A methionine near the C-terminus of a bacterial plasmid stabilization protein lay among the hydrophobic side chains where a nanobody was modelled to sit. The binding calls that follow, and the structures behind them, came from prediction rather than experiment.

Target: MYKIIFTNASFKDIEKLDKKIRGKIITELTSLSRSPLDFKRDIKKLKGVDKNIYRLRVGEFRIIYFLSDIKLIVLRIIDRKDLVKIINAMKLN

Starting nanobody, numbered sequentially rather than by an antibody scheme: DVQLQESGGGLVQAGGSLRLSCAASGSLLDASIVGWWRQAPGKEREFVARILFSAITDLADSVKGRFTISIDSAENTLALQMNRLKPEDTAVYYCFAYRKRDYWGQGTQVTVSS

Computed backbone of the complex, before any changes:
């Protein structure tokens, strides 16, 4: 079972969300922490980076996270539209 | 909107060091990508170093072990420490940030002489 760690950035991201969405995200992260390598439909690896960065889909939100040893490190919680723009920007040479 | 201003470029002998700085008018920690690109005369702009999601460092193979990228959140600046410089590092270095759209600085010249 992985330990869930929020960065300062992701902690601010989740604090901005309404209680109902925040609760759903925490529930999904808790479920993910028990089986983090079971790549179901809601999980994808982000391409174009050296490290293994993943996104978890929860409604309109995407949780950007990274696995290290027994830690699930939540990097950001962002809107799906923002993730599309970020992926496009990551393709810059 | 974000304004980016580079500084720290100059002329240095091979083997030397330079530290580039990029001041930003908006919070760099809110940007999903911040980084440095460079362009040598007659070549296309190429990736040097970036920080993704305020946490993940990504460096071009040609600079790994020589360059270090960091954010000073107190000063809201992006830094590129360049060590063991080579003539092939000669280029204009551009600061870049992505926050909903692309933002580029004006560039700073780095010239490495033999």
């Amino acid at each position: 079972m992985y330990k869930i760690i929020f960065t300062n950035a992701s902690f601010k991201d989740i604090e901005k969300l309404d209680k109902k969405i925040r609760g759903k995200i925490i529930t999904e992260l808790t479920s993910l922490s028990r089986s983090p390598l079971d790549f179901k439909r809601d999980i994808k690896k982000l391409k174009g980076v050296d490290k293994n960065i993943y996104r978890l889909r929860v409604g309109e939100f995407r949780i950007i996270y990274f696995l290290s040893d027994i830690k699930l490190i939540v990097l950001r919680i962002i809107d799906r539209k923002d993730l599309v723009k970020i992926i496009n920007a990551m393709k810059l040479n | 909107d974000v304004q980016l201003q580079e500084s720290g470029g100059g002329l240095v002998q091979a083997g030397g060091s330079l530290r580039l700085s990029c001041a930003a008018s908006g919070s760099l920690l809110d940007a999903s990508i911040v980084g440095w690109w460079r362009q040598a005369p007659g070549k296309e702009r190429e990736f040097v170093a970036r920080i993704l999601f305020s946490a993940i460092t990504d460096l071009a193979d040609s600079v790994k072990g020589r360059f270090t990228i960091s954010i000073d959140s107190a000063e809201n600046t992006l830094a590129l420490q360049m060590n063991r410089l080579k003539p092939e590092d000669t280029a204009v270095y551009y600061c870049f940030a992505y926050r909903k759209r692309d933002y580029w600085g004006q560039g700073t010249q780095v010239t490495v002489s033999s």

In the starting model, that residue, Met90, shared a helix with Ile86 and Ala89, next to strands bearing Ile64, Leu75 and Arg76. Each round edited the parent, meaning the best design up to that point.

## Round 1: I56W

I56W in CDR2 scored below the parent. The binder's Ile56 had rested against the target's Lys51, Ile53 and Leu75, and with tryptophan there the complex could not be modelled reliably. The large indole may have been too much for that space.

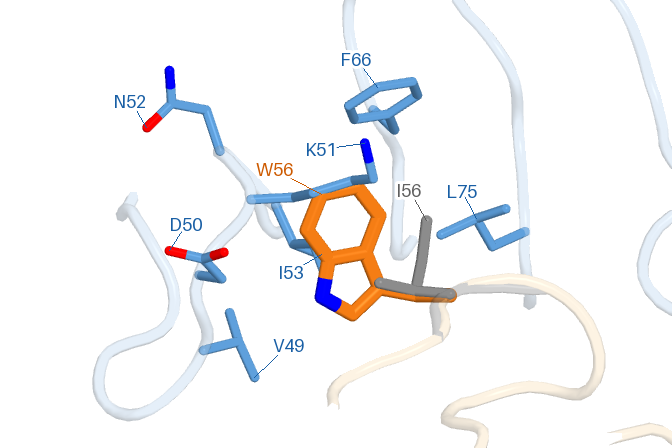
I56W overlaid on the parent's pose near target Lys51, Ile53 and Leu75, with the old side chain gray, the new one orange and target residues blue. Each close-up shows one of several predicted models, with close polar atoms joined by dashes; the discussion ignores those that don't recur across predictions.

## Round 2: F53V

F53V was expected to hurt binding. The binder's Phe53, in CDR2, had reached across target Leu46, Ile64, Leu75, Arg76 and Ile86. Valine was probably too short to cover this largely hydrophobic patch, and the variant's placement was uncertain.

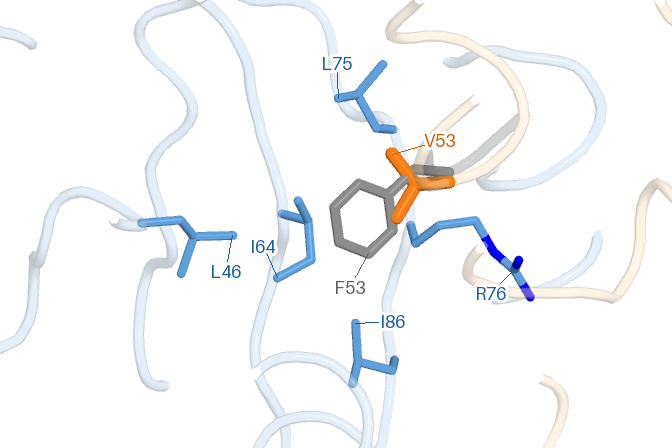
F53V overlaid on the parent's pose beside target Leu46, Ile64, Leu75, Arg76 and Ile86.

## Round 3: F53W and Y98D

Together, F53W and Y98D made binding less likely, by the model. One enlarged the ring on the hydrophobic patch. The other put a short acid in place of CDR3's Tyr98, which had lain along target Lys85, Ile86 and Ala89. No dependable pose emerged, and either edit could have been responsible.

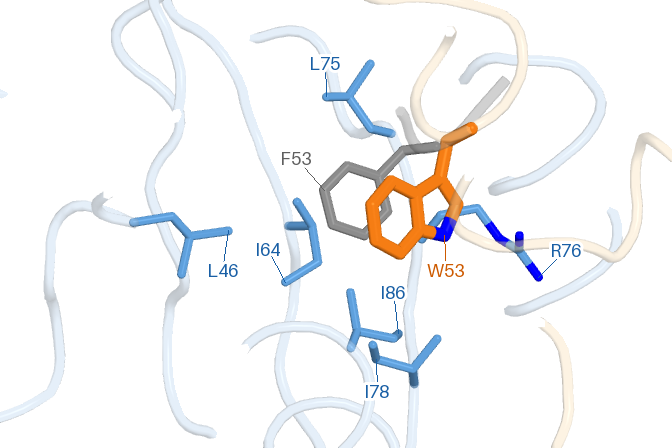
F53W overlaid on the parent's pose near target Ile64, Leu75, Ile78 and Ile86.

## Round 4: I56Q and D58Y

The variant with I56Q and D58Y scored below the parent. Glutamine brought a polar amide to where isoleucine had met target Ile53 and Leu75, while tyrosine added bulk at a CDR2 position that had only grazed target Gly48 and Asp50. Lost hydrophobic contact was a plausible cause, but the pose was too uncertain to tell.

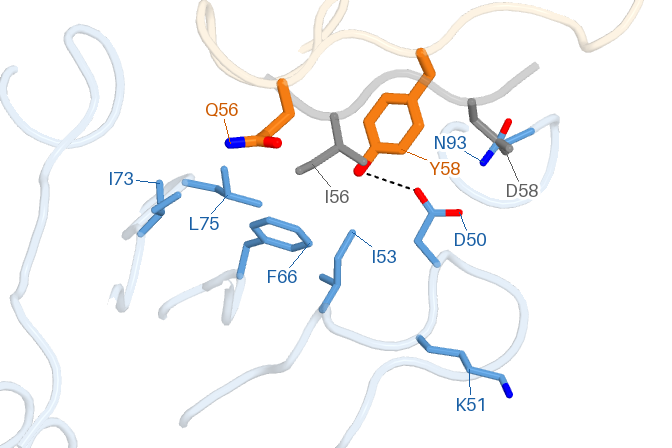
I56Q and D58Y with target Asp50, Lys51, Ile53, Phe66 and Leu75.

## Round 5: L52F and F96I

Pairing L52F with F96I was predicted to hurt. The binder's Leu52, in CDR2, had touched target Val49 and Met90, and Phe96, in CDR3, had touched target Leu92. Both replacements were hydrophobic, so shape may have been the difficulty, though no trustworthy pose was available to show it.

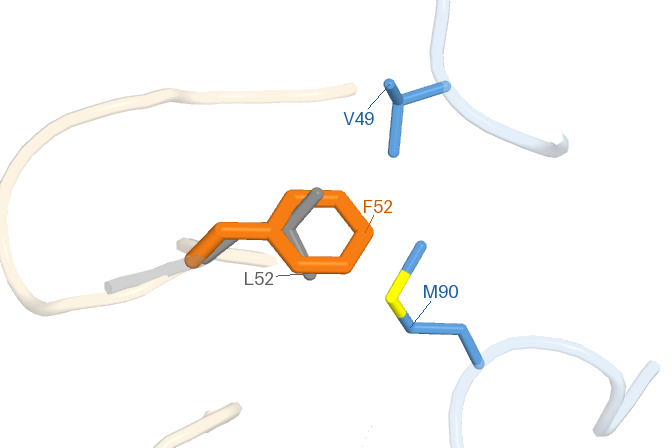
L52F overlaid on the parent's pose beside target Val49 and Met90.

## Round 6: S32A and L52K

With S32A and L52K, the nanobody was less likely to bind, by the model. Alanine removed a CDR1 hydroxyl beside target Ile86, and lysine brought a charge to the nonpolar contact with target Val49 and Met90. Burying a charge is usually costly, but the edits were not separated and the complex was poorly defined.

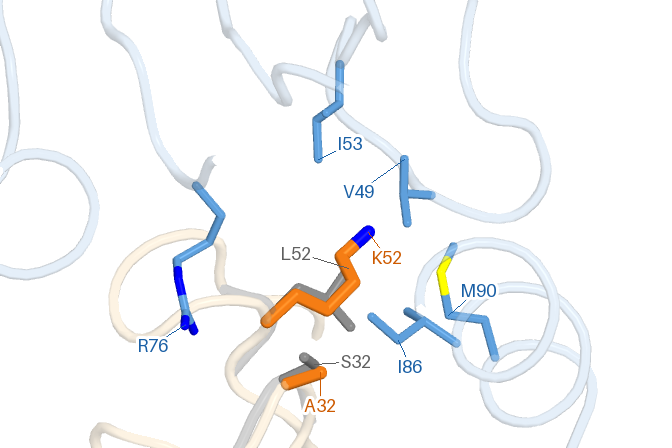
L52K and S32A overlaid on the parent's pose near target Val49, Ile86 and Met90.

## Round 7: S32K and A55Y

S32K combined with A55Y scored below the parent. Both enlarged small binder residues: Ser32 against target Ile86, and CDR2's Ala55 at the fringe of target Leu75. The model could not settle on a placement, perhaps because of crowding at either spot.

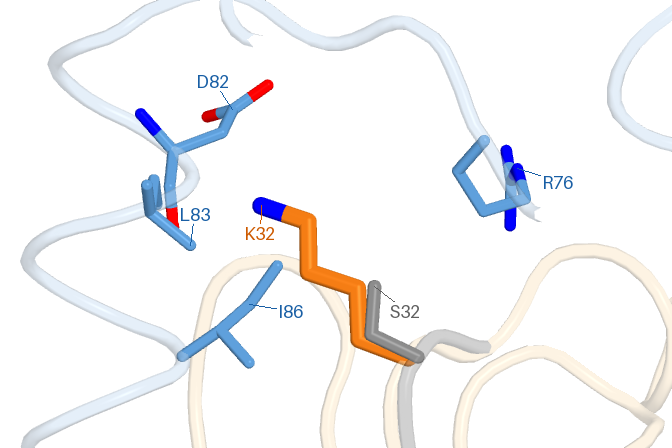
S32K overlaid on the parent's pose near target Arg76, Asp82, Leu83 and Ile86.

## Round 8: F53W and I56L

The model expected F53W with I56L to hurt binding. These edits reshaped two binder side chains that had both leaned on target Leu75, enlarging one and moving the branch point of the other. Keeping them hydrophobic did not preserve a reliable pose.

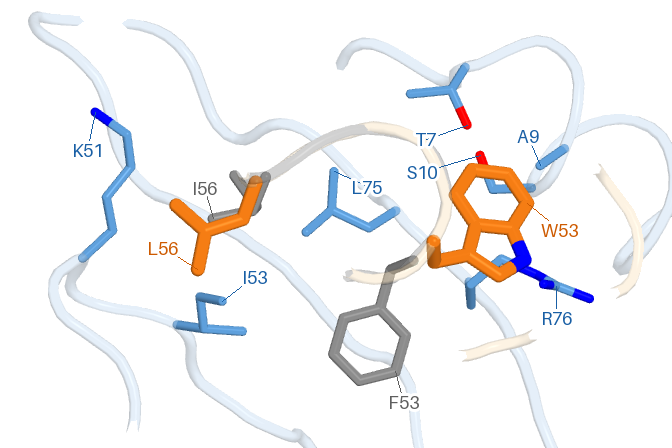
F53W and I56L overlaid on the parent's pose near target Lys51, Ile53, Leu75 and Arg76.

## Round 9: S32K

On its own, S32K left the design less likely to bind, by the model, and without a convincing pose. The lysine was thus enough to do harm without round 7's tyrosine. A long, charged side chain presumably fitted poorly where serine had sat against target Ile86.

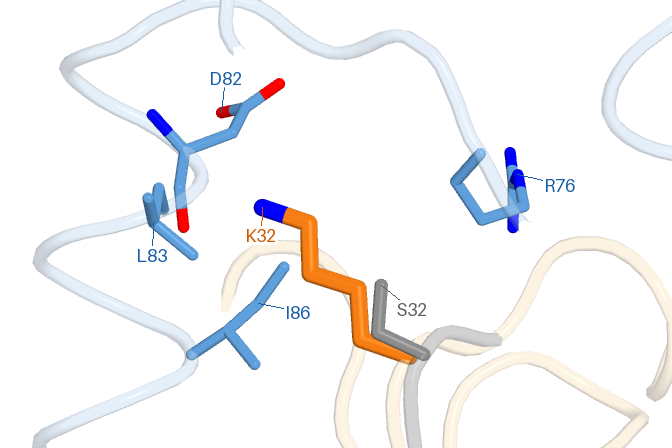
S32K overlaid on the parent's pose beside target Arg76, Asp82, Leu83 and Ile86.

## Round 10: R50G and D58S

R50G and D58S together scored below the parent. The binder's Arg50, in CDR2, had hydrogen-bonded to the backbone of target Gly48 and Met90, whereas Asp58 had made only glancing contact. Losing the arginine's bonds seemed the likelier cause, although this variant, with its doubtful pose, could not establish that.

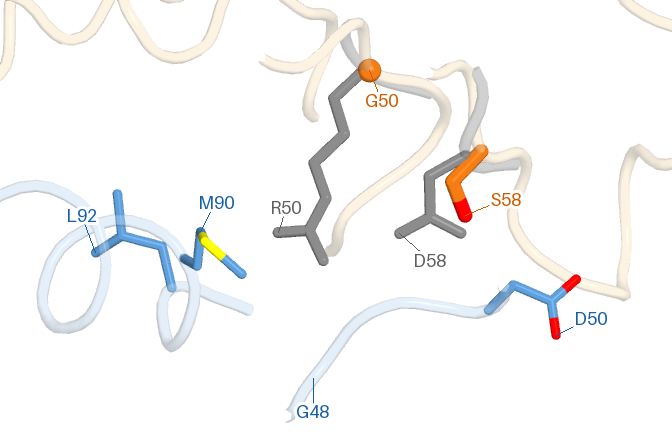
D58S and R50G overlaid on the parent's pose near target Gly48, Asp50, Met90 and Leu92.

## Round 11: F53S and Y98W

Predicted binding was less likely with F53S and Y98W. Serine offered little to the hydrophobic patch around target Leu75, and tryptophan put a wider ring where tyrosine had met the target's helix. The complex was not reliably placed, and the cost could not be divided between the edits.

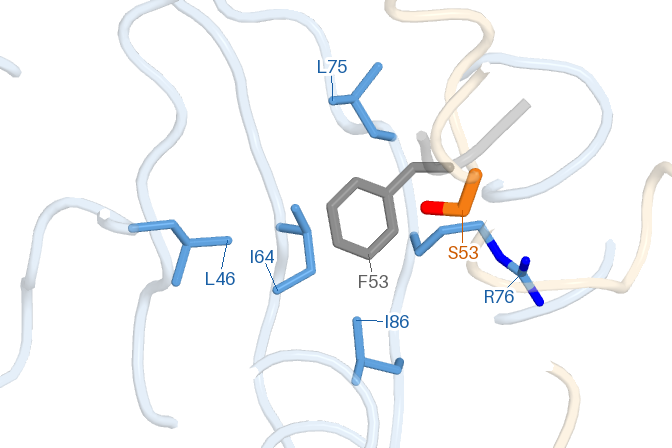
F53S overlaid on the parent's pose beside target Leu46, Ile64, Leu75, Arg76 and Ile86.

## Round 12: F53L and Y98H

F53L with Y98H was expected to hurt. Leucine kept a hydrophobic side chain facing target Leu75 and Ile86, while histidine offered a smaller, more polar ring toward target Lys85 and Ala89. With no firm pose, neither edit could be judged individually.

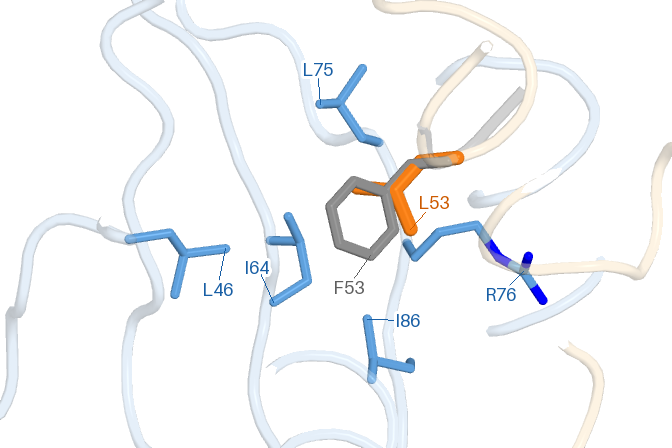
F53L overlaid on the parent's pose beside target Leu46, Ile64, Leu75, Arg76 and Ile86.

## Round 13: Y98L

Y98L scored below the parent. The binder's tyrosine had covered target Lys85, Ile86 and Ala89, and the leucine variant's position was uncertain. Hydrophobicity alone seemed insufficient here, possibly because leucine had less reach and no polar tip.

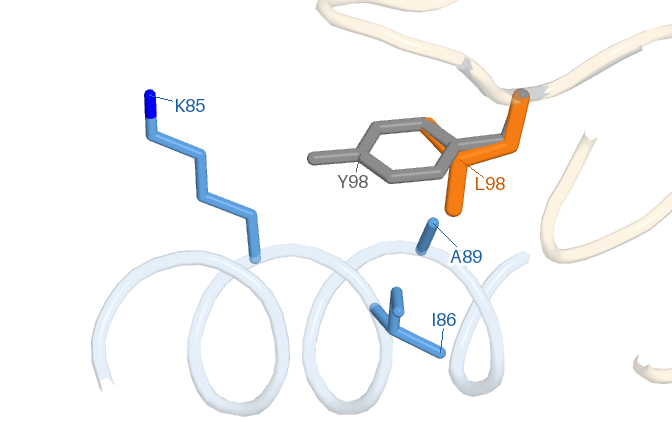
Y98L overlaid on the parent's pose beside target Lys85, Ile86 and Ala89.

## Round 14: I56V and Y98R

I56V and Y98R made the nanobody far more likely to bind, by the model, and both were carried forward. Val56 kept contact with target Lys51 and Leu75 and traded target Ile53 for Phe66. Arg98 stayed against target Ala89 and hydrogen-bonded to the backbone of Lys91. Arginine's long, donor-rich side chain may have suited the exposed backbone just past the helix.

The pose also shifted. The binder's Asp30 formed a salt bridge with target Lys12, Phe53 reached target Met90, and Asp58 met target Lys51. Binder Ser32, Ile33 and Trp37 lost touch with target Ile86, Ala89 and Asn93, respectively. The gain belonged to the pair of edits and this rearrangement as a whole.

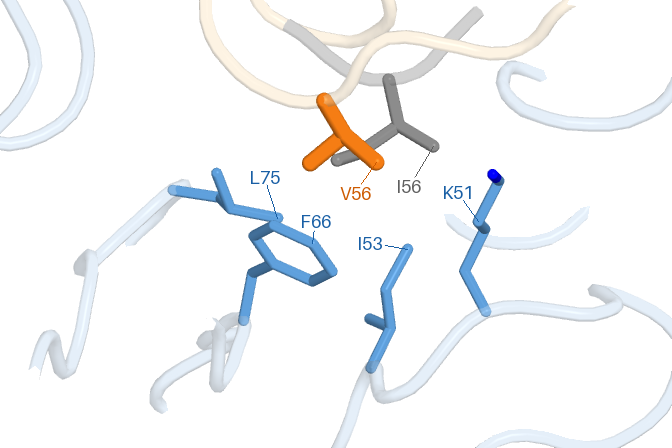
I56V with target Lys51, Ile53, Phe66 and Leu75.

## Round 15: T57G

T57G scored about level with the parent and was not kept. This CDR2 position hydrogen-bonded to target Lys51 through its own backbone, which glycine did equally, so the threonine side chain appeared dispensable. Neighbouring Val56 picked up target Ile53 without evident benefit.

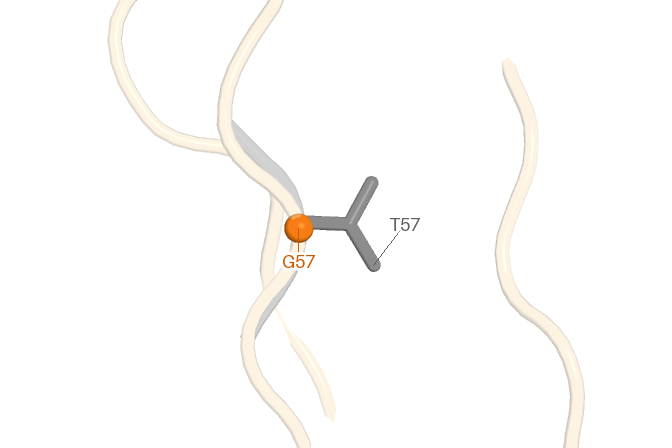
T57G, with no target residue close enough to be drawn.

## Round 16: L29D and F53L

L29D with F53L scored far above the parent, and the pair was retained. In CDR1, Leu29 had only brushed target Asn8, whereas Asp29 lay against it and made a hydrogen bond, a natural match of carboxylate and amide. Leu53 held the same partners as the phenylalanine: target Leu75, Arg76, Ile86 and Met90. The binder's Ser73 also bonded to target Asn8, while Asp30 lost its salt bridge.

The new polar contacts offered one explanation, but neither edit was isolated. F53L had also been in round 12's lower-scoring variant, so its worth could not be read apart from its companion edit and parent.

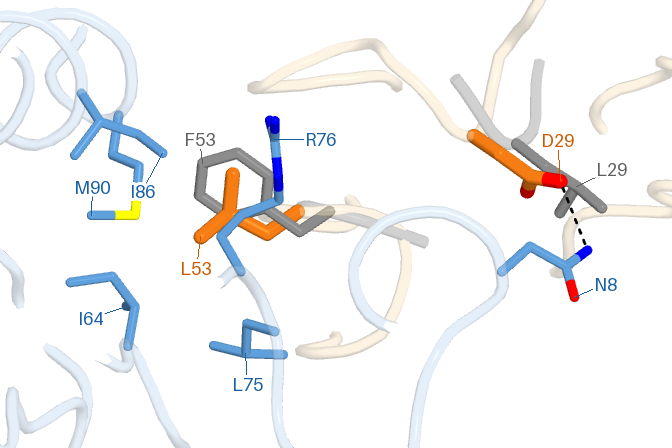
F53L and L29D with target Asn8, Leu75, Arg76, Ile86 and Met90.

## Round 17: D29N and R98V

D29N and R98V were expected to hurt badly. Asparagine removed the charge from the binder residue facing target Asn8. Valine could not supply the side-chain hydrogen bonds that Arg98 was by then making to the backbone of target Ala89 and Lys91. The pose became unreliable, suggesting that at least one of these polar anchors mattered greatly.

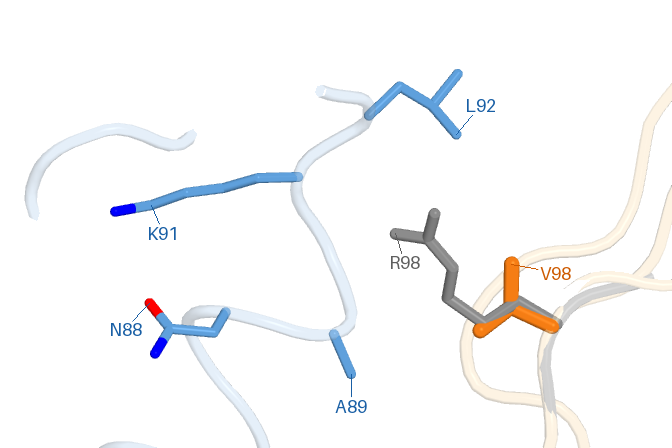
R98V overlaid on the parent's pose near target Asn88, Ala89, Lys91 and Leu92.

## Round 18: D30Y

By the model, D30Y made binding more likely, and it joined the parent. The binder's Asp30, in CDR1, had been barely within reach of target Ala9. Tyr30 spread over target Ala9, Lys12 and Arg76 and hydrogen-bonded to Asp13. Its ring probably suited the alanine and the aliphatic stems of the basic residues, with the hydroxyl serving the acid.

Next door, Asp29 gained a salt bridge to target Lys12. The design improved despite losing the Ser73 bond to target Asn8 and the Phe96 contact with target Leu92.

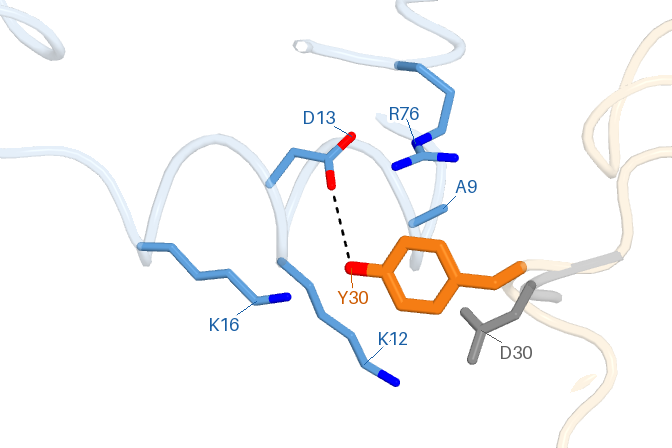
D30Y with target Ala9, Lys12, Asp13, Lys16 and Arg76.

## Round 19: V56L

V56L scored below the parent and was dropped. The binder's Val56 had nestled among target Lys51, Ile53, Phe66 and Leu75, but leucine kept only Ile53 and Phe66. Binder Leu52 also lost target Met90 and Leu53 lost target Ile86, although Phe96 regained target Leu92. The longer side chain seemed to disturb the seating of CDR2.

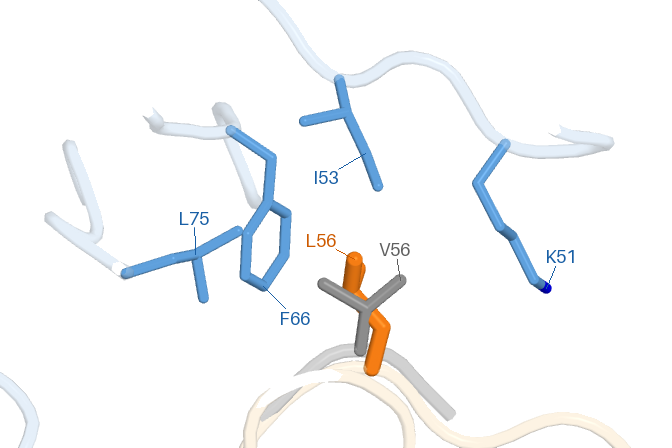
V56L with target Lys51, Ile53, Phe66 and Leu75.

## The resulting design

The best design came from round 18 and carried L29D, D30Y, F53L, I56V and Y98R. It had a confidently modelled interface and scored far above the starting nanobody.

Final sequence: DVQLQESGGGLVQAGGSLRLSCAASGSLDYASIVGWWRQAPGKEREFVARILLSAVTDLADSVKGRFTISIDSAENTLALQMNRLKPEDTAVYYCFARRKRDYWGQGTQVTVSS

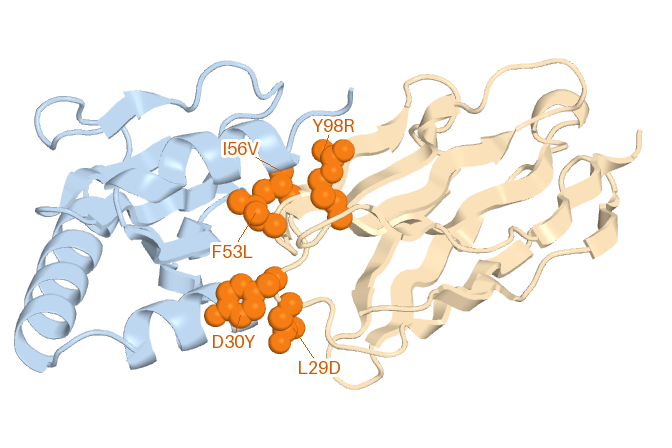
The whole final complex, with the target pale blue, the binder pale orange and the side chains that differ from the start as orange spheres.

## What the predictions favored

At the centre, the predictions favored a close hydrophobic fit. Binder Ile33, Leu52 and Leu53 gathered around target Met90, with Leu53 extending to target Leu75 and Ile86, while binder Trp37 and Arg50 lay against target Leu92. Position 53 accommodated leucine or phenylalanine, depending on context. Position 56 did best with compact valine against target Ile53, Phe66 and Leu75.

Around the edge, they favored polar side chains with specific partners: an acid at binder position 29 for target Asn8 and Lys12, tyrosine at 30 reaching target Asp13, and arginine at 98 for the backbone of target Ala89 and Lys91. A small serine at 32 also bonded to the Ala89 backbone. Target Lys51 was held by binder Asp58 and the backbone at 57. Of the retained edits, only D30Y was tested alone.

The clearest choices to avoid, each expected to hurt as a single edit, were tryptophan or leucine at binder position 56, valine at 53, lysine at 32 and leucine at 98. Replacing Asp29 and Arg98 together brought the steepest predicted loss.